Lysines, acidic side chains and exposed hydrophobic groups lie close together at this site on a copper-binding protein from Zwartia. An antibody covering such a surface has to exclude water from the greasy parts while compensating any charge it buries.

The target sequence was: MIKLFLGMTICALSANSFAQAMAEGVVRRIDLDNNKITIRHGDIKALDMPPMTMVFVAKQPALLKSLQPGDEVEFEAFEVNGQYLVGKIKKK

The starting antibody Fv was: VH: QVQLVQSGAEVKKPGSSVKVSCKASGYTFNDNDMSWVRQAPGQGLEWIGGIYPLQGKANYNAKFQGRVTITVDKSTTTAYMELSSLRSEDTAVYFCAREDDDDDSDGFDVWGQGTTVTVSS VL: DIQMTQSPSSLSASVGDRVTITCKASQSVYDFLAWYQQKPGKAPKFLIYAASSRASGVPDRFSGSGSGTDFTLTISSLQPEDFATYFCQQNIITPLTFGQGTKLEIK

Everything said here about structure and binding came from computed predictions, not measurements. HC and LC mark the antibody's heavy and light chains, each numbered sequentially. A script chose the substitutions, and each mutant was built on and compared with the incumbent, the best design so far.

## HC K57N with LC N91D

Under HC K57N and LC N91D, the predicted interface became weaker. HC K57 in CDR-H2 had hydrogen-bonded to the backbone of target D33, and LC N91 in CDR-L3 had made a backbone hydrogen bond to target K59. The mutant could not be placed reliably, leaving the cause unresolved, and the starting design stayed.

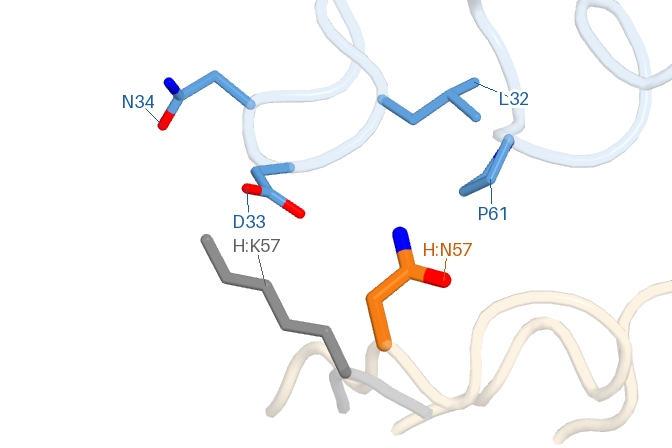
HC K57N near target L32, D33, N34 and P61, with the old side chain gray, the new one orange and target residues blue. Here and below, any dashes link polar atoms that lie close in one sampled model; the text follows the consensus of the predictions, so the two can differ.

## LC I92Y/I93Q

The computed binding outcome for LC I92Y/I93Q was a large loss against the incumbent. In CDR-L3, I92 had rested against target strand residues F78, V80 and L85, and I93 against V80. No dependable pose emerged. A bulky phenol and a polar amide plausibly suited this hydrophobic patch less well than two isoleucines.

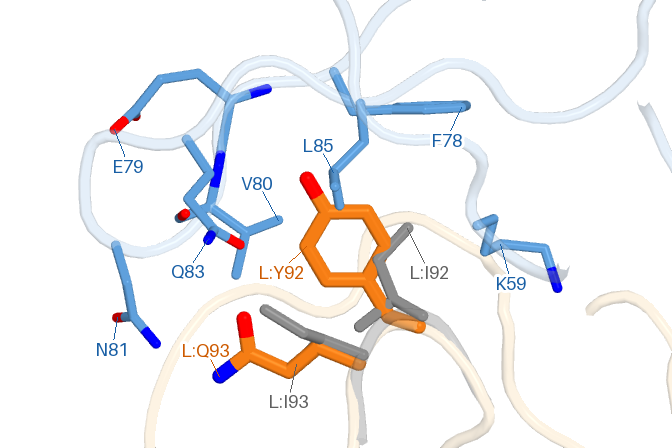
LC I92Y/I93Q laid onto the earlier pose, near target F78, V80 and L85.

## HC Y52R/D103L

Swapped into the incumbent, HC Y52R/D103L severely impaired predicted binding. HC Y52 in CDR-H2 had covered the helical target residues P61 and A62, while HC D103 in CDR-H3 only grazed target K88 and K90. Trading a packing ring for a flexible cation may have hurt, but the mutant's position was too uncertain to tell.

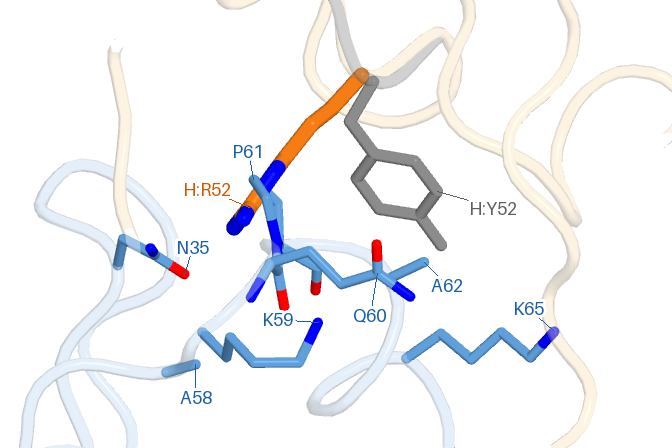
HC Y52R overlaid on the earlier pose, beside target P61, A62 and K65.

## HC Y52F with LC N91D

In the presence of HC Y52F and LC N91D, modelled binding appeared enhanced, and this mutant became the incumbent. Without the hydroxyl, HC F52 still covered target P61 and A62 and also reached L32 and K65. LC D91 kept the backbone hydrogen bond to target K59 and added a salt bridge to it. Elsewhere, HC D31 gained packing against target K65, and LC F32 against target G87 and K88.

Either substitution could have driven the gain. Since N91D was acceptable here, K57N became the likelier cause of the first mutant's loss.

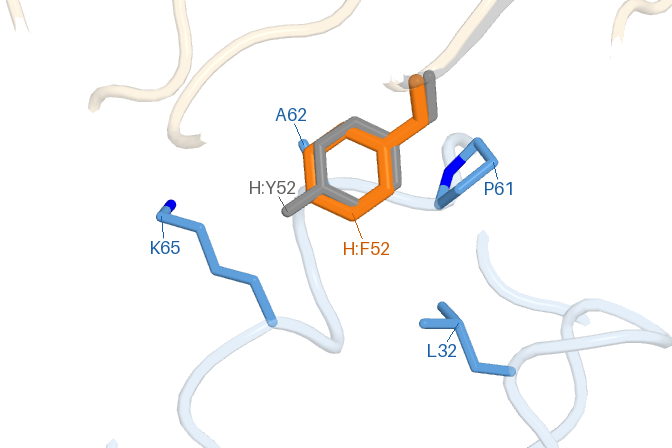
HC Y52F among target L32, P61, A62 and K65.

## HC N30Y with LC D91F

Under HC N30Y and LC D91F, the predicted interface became far weaker. HC N30 in CDR-H1 had made no consistent contact, whereas LC D91 had paired with target K59. No reliable complex was found. Phenylalanine cannot form that salt bridge and may have crowded the lysine, though the new tyrosine could also have contributed.

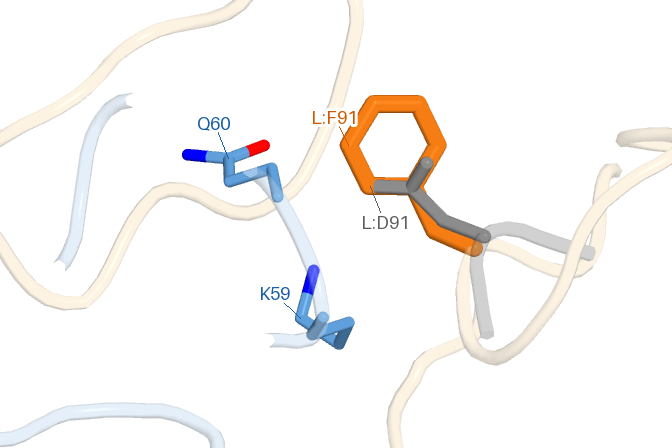
LC D91F beside target K59 and Q60.

## LC D31S/F32Q

Against the incumbent, the computed binding outcome for LC D31S/F32Q was a gain, and both CDR-L1 substitutions were carried forward. LC D31 had formed a salt bridge with target K88; serine made no lasting contact. LC F32 had lain against target K59, F78, G87 and K88, whereas glutamine kept the F78 contact and hydrogen-bonded to K59.

A polar partner for that lysine may have outweighed both the lost contacts and a new, presumably repulsive approach of HC D106 to target E76.

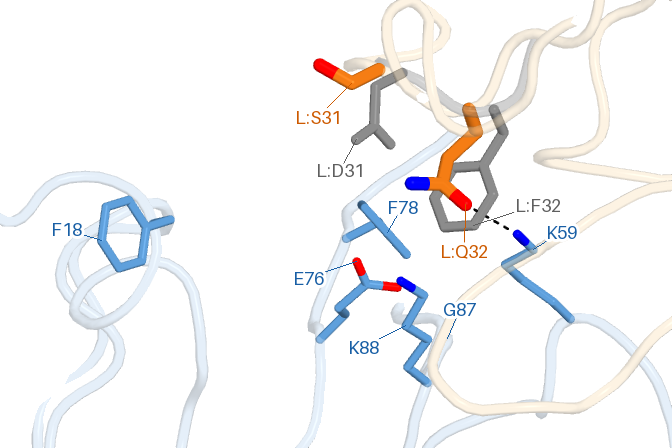
LC D31S/F32Q with target K59, E76, F78, G87 and K88.

## HC F52D with LC S31D

Introduced into the incumbent, HC F52D and LC S31D impaired predicted binding. HC D52 formed a salt bridge with target K65 but retained only P61 from the ring's packing partners. Target K65 picked up HC N30 and L54 while losing HC D31 and its salt bridge to HC D101, so one ion pair merely replaced another. The restored LC D31 sat near target E76, a like charge.

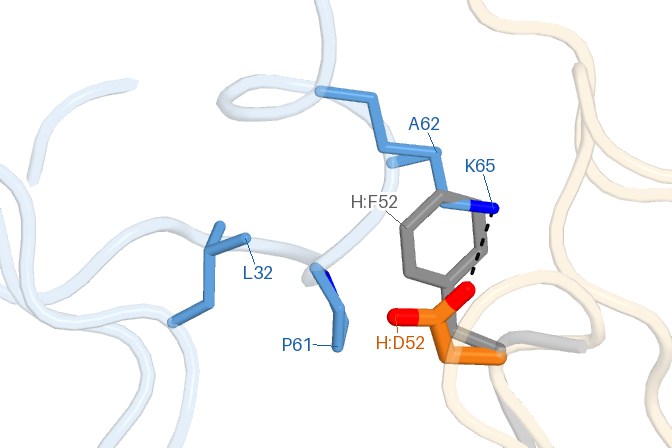
HC F52D facing target L32, P61, A62 and K65.

## HC D103F with LC Y30R

With HC D103F and LC Y30R present, modelled binding appeared greatly diminished. HC D103 had lacked a steady partner, but LC Y30 in CDR-L1 had leaned on target F78 and hydrogen-bonded to the backbone of E79. Arginine may have been a poor substitute for that ring, although no trustworthy pose was available to check.

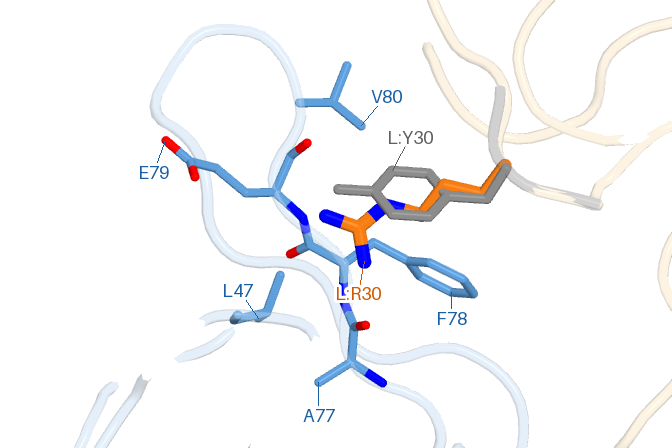
LC Y30R laid onto the earlier pose, near target F78, E79 and V80.

## HC K57M/D101H

Under HC K57M/D101H, the predicted interface became much weaker. HC M57 only brushed target D33, where lysine had donated a hydrogen bond to the backbone. In CDR-H3, H101 lost the aspartate's salt bridge to target K65 and found no stable replacement. The antibody shifted, suggesting that these polar links had helped to orient it.

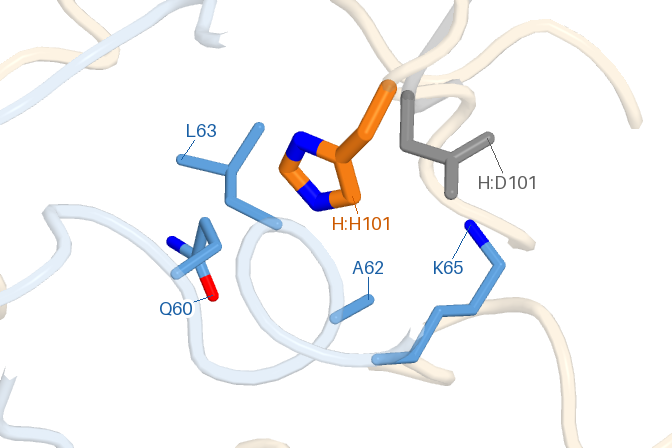
HC D101H with target Q60, A62, L63 and K65.

## HC F52W/K57Y

The computed binding outcome for HC F52W/K57Y was a heavy loss relative to the incumbent. The pose changed: HC W52 left the target patch around P61 for V55, and HC Y57 gave up the bond to target D33 for a glancing contact with K36. The larger rings may not have fitted the original arrangement.

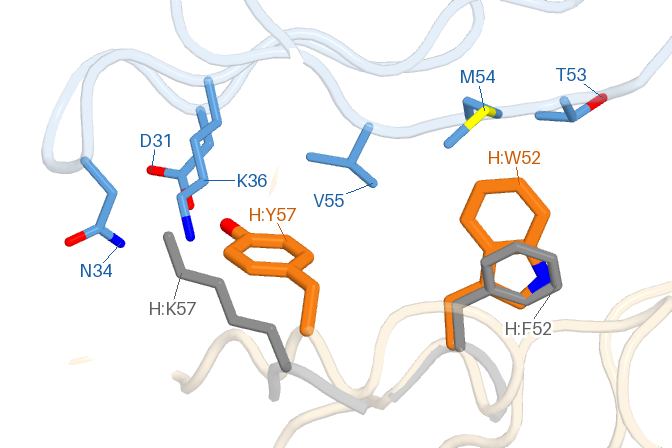
HC F52W/K57Y near target K36, M54 and V55, with the old binder laid onto the new pose.

## HC D33P/F52Y

Swapped into the incumbent, HC D33P/F52Y sharply impaired predicted binding. HC D33 in CDR-H1 had touched target A62 and hydrogen-bonded to its backbone, beside the patch covered by HC F52. The mutant had no convincing pose. Tyrosine had been tolerated in the starting design, so suspicion fell more on proline, which lacks a polar side chain and constrains the loop.

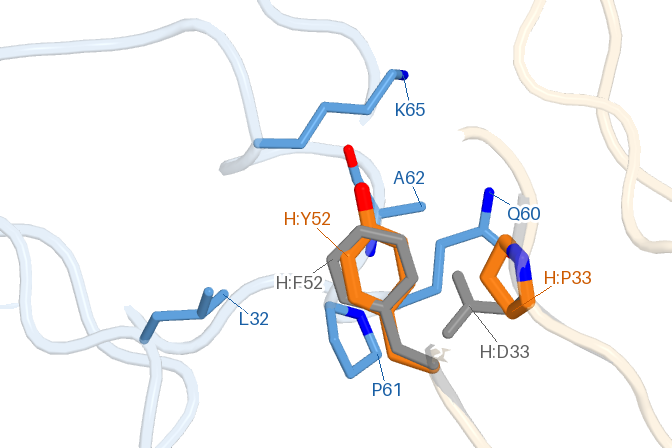
HC D33P/F52Y overlaid on the earlier pose, with target L32, P61, A62 and K65.

## HC D31W/E99K

In the presence of HC D31W/E99K, modelled binding appeared much diminished. HC D31 in CDR-H1 had engaged target K65 through packing and a backbone hydrogen bond, and HC E99 in CDR-H3 had rested against target Q60. The new contacts could not be established, but added bulk and a more positive charge plausibly suited this lysine-bearing surface poorly.

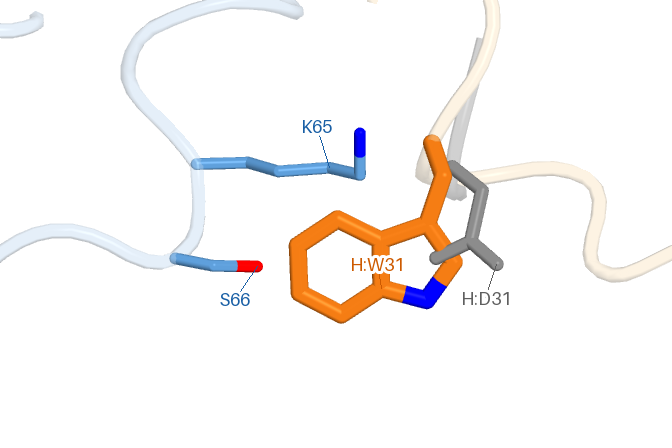
HC D31W laid onto the earlier pose, beside target K65 and S66.

## LC Q32H/D91N

Under LC Q32H/D91N, the predicted interface became weaker. LC H32 hydrogen-bonded to target K59 and E76 and packed against K59 and F78. HC D104 gained a salt bridge to target K88, and HC D106 no longer crowded target E76. However, LC N91 kept only the backbone bond to target K59, and LC I92 lost target L85. The missing ion pair and packing may have mattered more than all the additions.

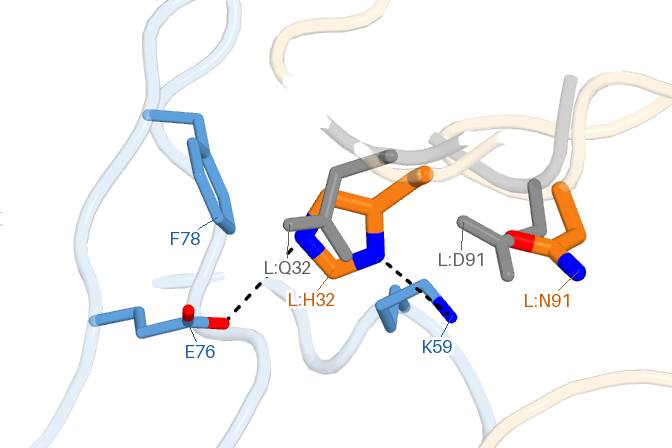
LC Q32H/D91N with target K59, E76 and F78.

## HC F52D with LC Q32H

Compared with the incumbent, the computed binding outcome for HC F52D with LC Q32H was a large loss. The pair removed the ring covering target P61 and A62 and the amide bonded to target K59. Each substitution had appeared in a losing mutant that still docked; together they gave no credible pose, for reasons the contacts did not reveal.

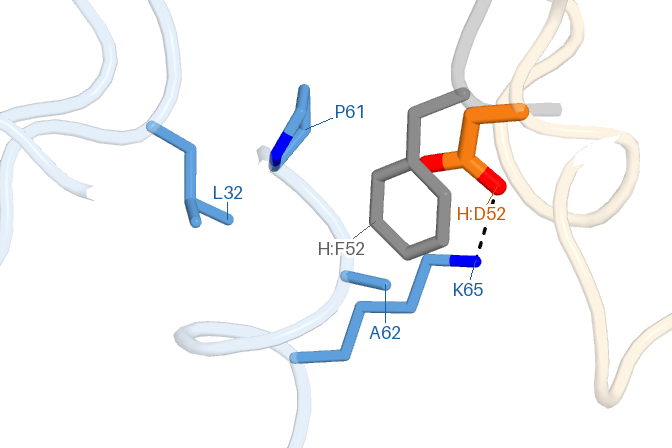
HC F52D alongside target L32, P61, A62 and K65.

## HC F52L with LC Q32F

Placed in the incumbent, HC F52L and LC Q32F badly impaired predicted binding. Phenylalanine at LC 32 could not supply glutamine's hydrogen bond to target K59, yet earlier designs had docked with it, and this one found no secure placement. That hinted that leucine, though hydrophobic, could not replace a flat ring against target P61 and A62.

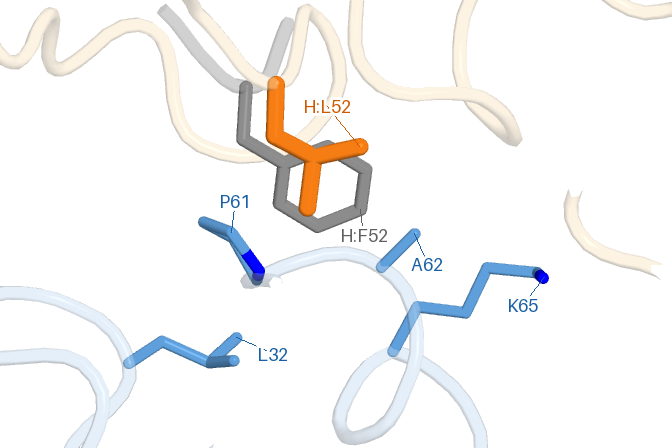
HC F52L near target L32, P61, A62 and K65.

## HC D100S with LC L96W

With HC D100S and LC L96W present, modelled binding appeared enhanced, and both were kept. Neither old residue had contacted the target consistently. HC S100 in CDR-H3 now made a backbone hydrogen bond to target Q60, while LC W96 in CDR-L3 skimmed target K59 and Q60. LC I93 also reached target L85, and HC E99 lost its contact with Q60. The benefit may have come from the loops settling differently.

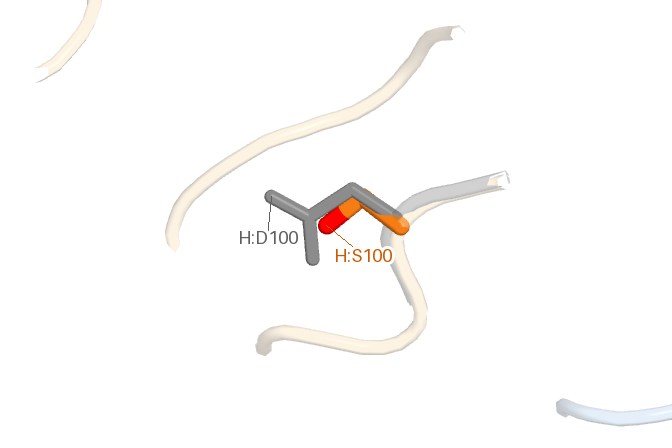
HC D100S, with no target residue near enough to be drawn.

## HC S105I with LC Q32H

Under HC S105I and LC Q32H, the predicted interface became weaker, and the incumbent stayed. In CDR-H3, I105 made a backbone hydrogen bond to target K88, which serine had only grazed, but HC D103 lost its own bond to that lysine. LC H32 again added a bond to target E76, and HC D33 and Q55 gained bonds to target Q60 and D33, respectively. Once more LC I92 lost target L85, a possible reason why the extra hydrogen bonds did not pay.

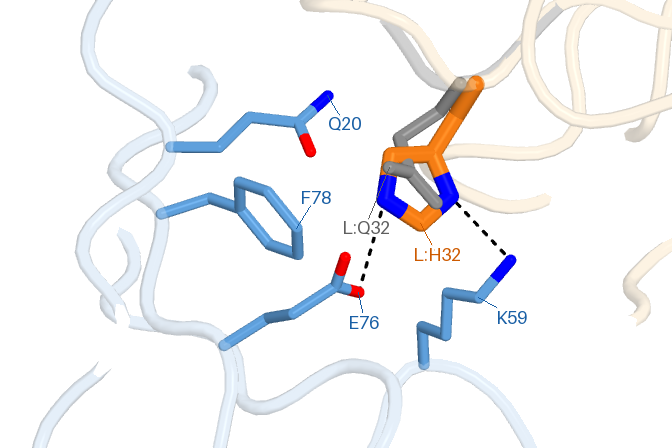
LC Q32H with target Q20, K59, E76 and F78.

## What this target wants

The best design carried HC Y52F/D100S and LC D31S/F32Q/N91D/L96W. It had a confidently modelled interface and was predicted to bind far better than the start.

Its sequence was: VH: QVQLVQSGAEVKKPGSSVKVSCKASGYTFNDNDMSWVRQAPGQGLEWIGGIFPLQGKANYNAKFQGRVTITVDKSTTTAYMELSSLRSEDTAVYFCARESDDDDSDGFDVWGQGTTVTVSS VL: DIQMTQSPSSLSASVGDRVTITCKASQSVYSQLAWYQQKPGKAPKFLIYAASSRASGVPDRFSGSGSGTDFTLTISSLQPEDFATYFCQQDIITPWTFGQGTKLEIK

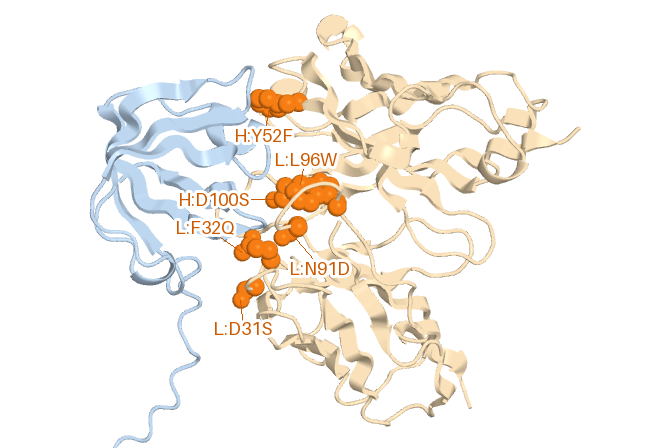
The whole final complex, with the target pale blue, the binder pale orange and side chains that differ from the start as orange spheres.

The predictions favored two areas of packing. One was phenylalanine at HC 52 against target L32, P61, A62 and K65; mutants with charged, aliphatic or larger residues there all lost. The other was the target's F78, V80 and L85 patch, covered by aromatic LC Y30 and branched, hydrophobic LC I92 and I93.

They also favored well-placed partners for the lysines: carboxylates at LC 91 and HC 106 and a glutamine at LC 32 for target K59, and a carboxylate at HC 101 for target K65, supported by HC D31. HC K57 and D33 supplied hydrogen bonds to the target backbone, and small, neutral serines were favored at LC 31 and HC 100, the latter together with LC W96.

Because substitutions came in pairs, each single-position preference remained an inference. Overall, the predictions argued against putting charged or bulkier groups on the packing patches, removing the acidic partners of target K59 and K65, and buying extra hydrogen bonds at the cost of existing packing.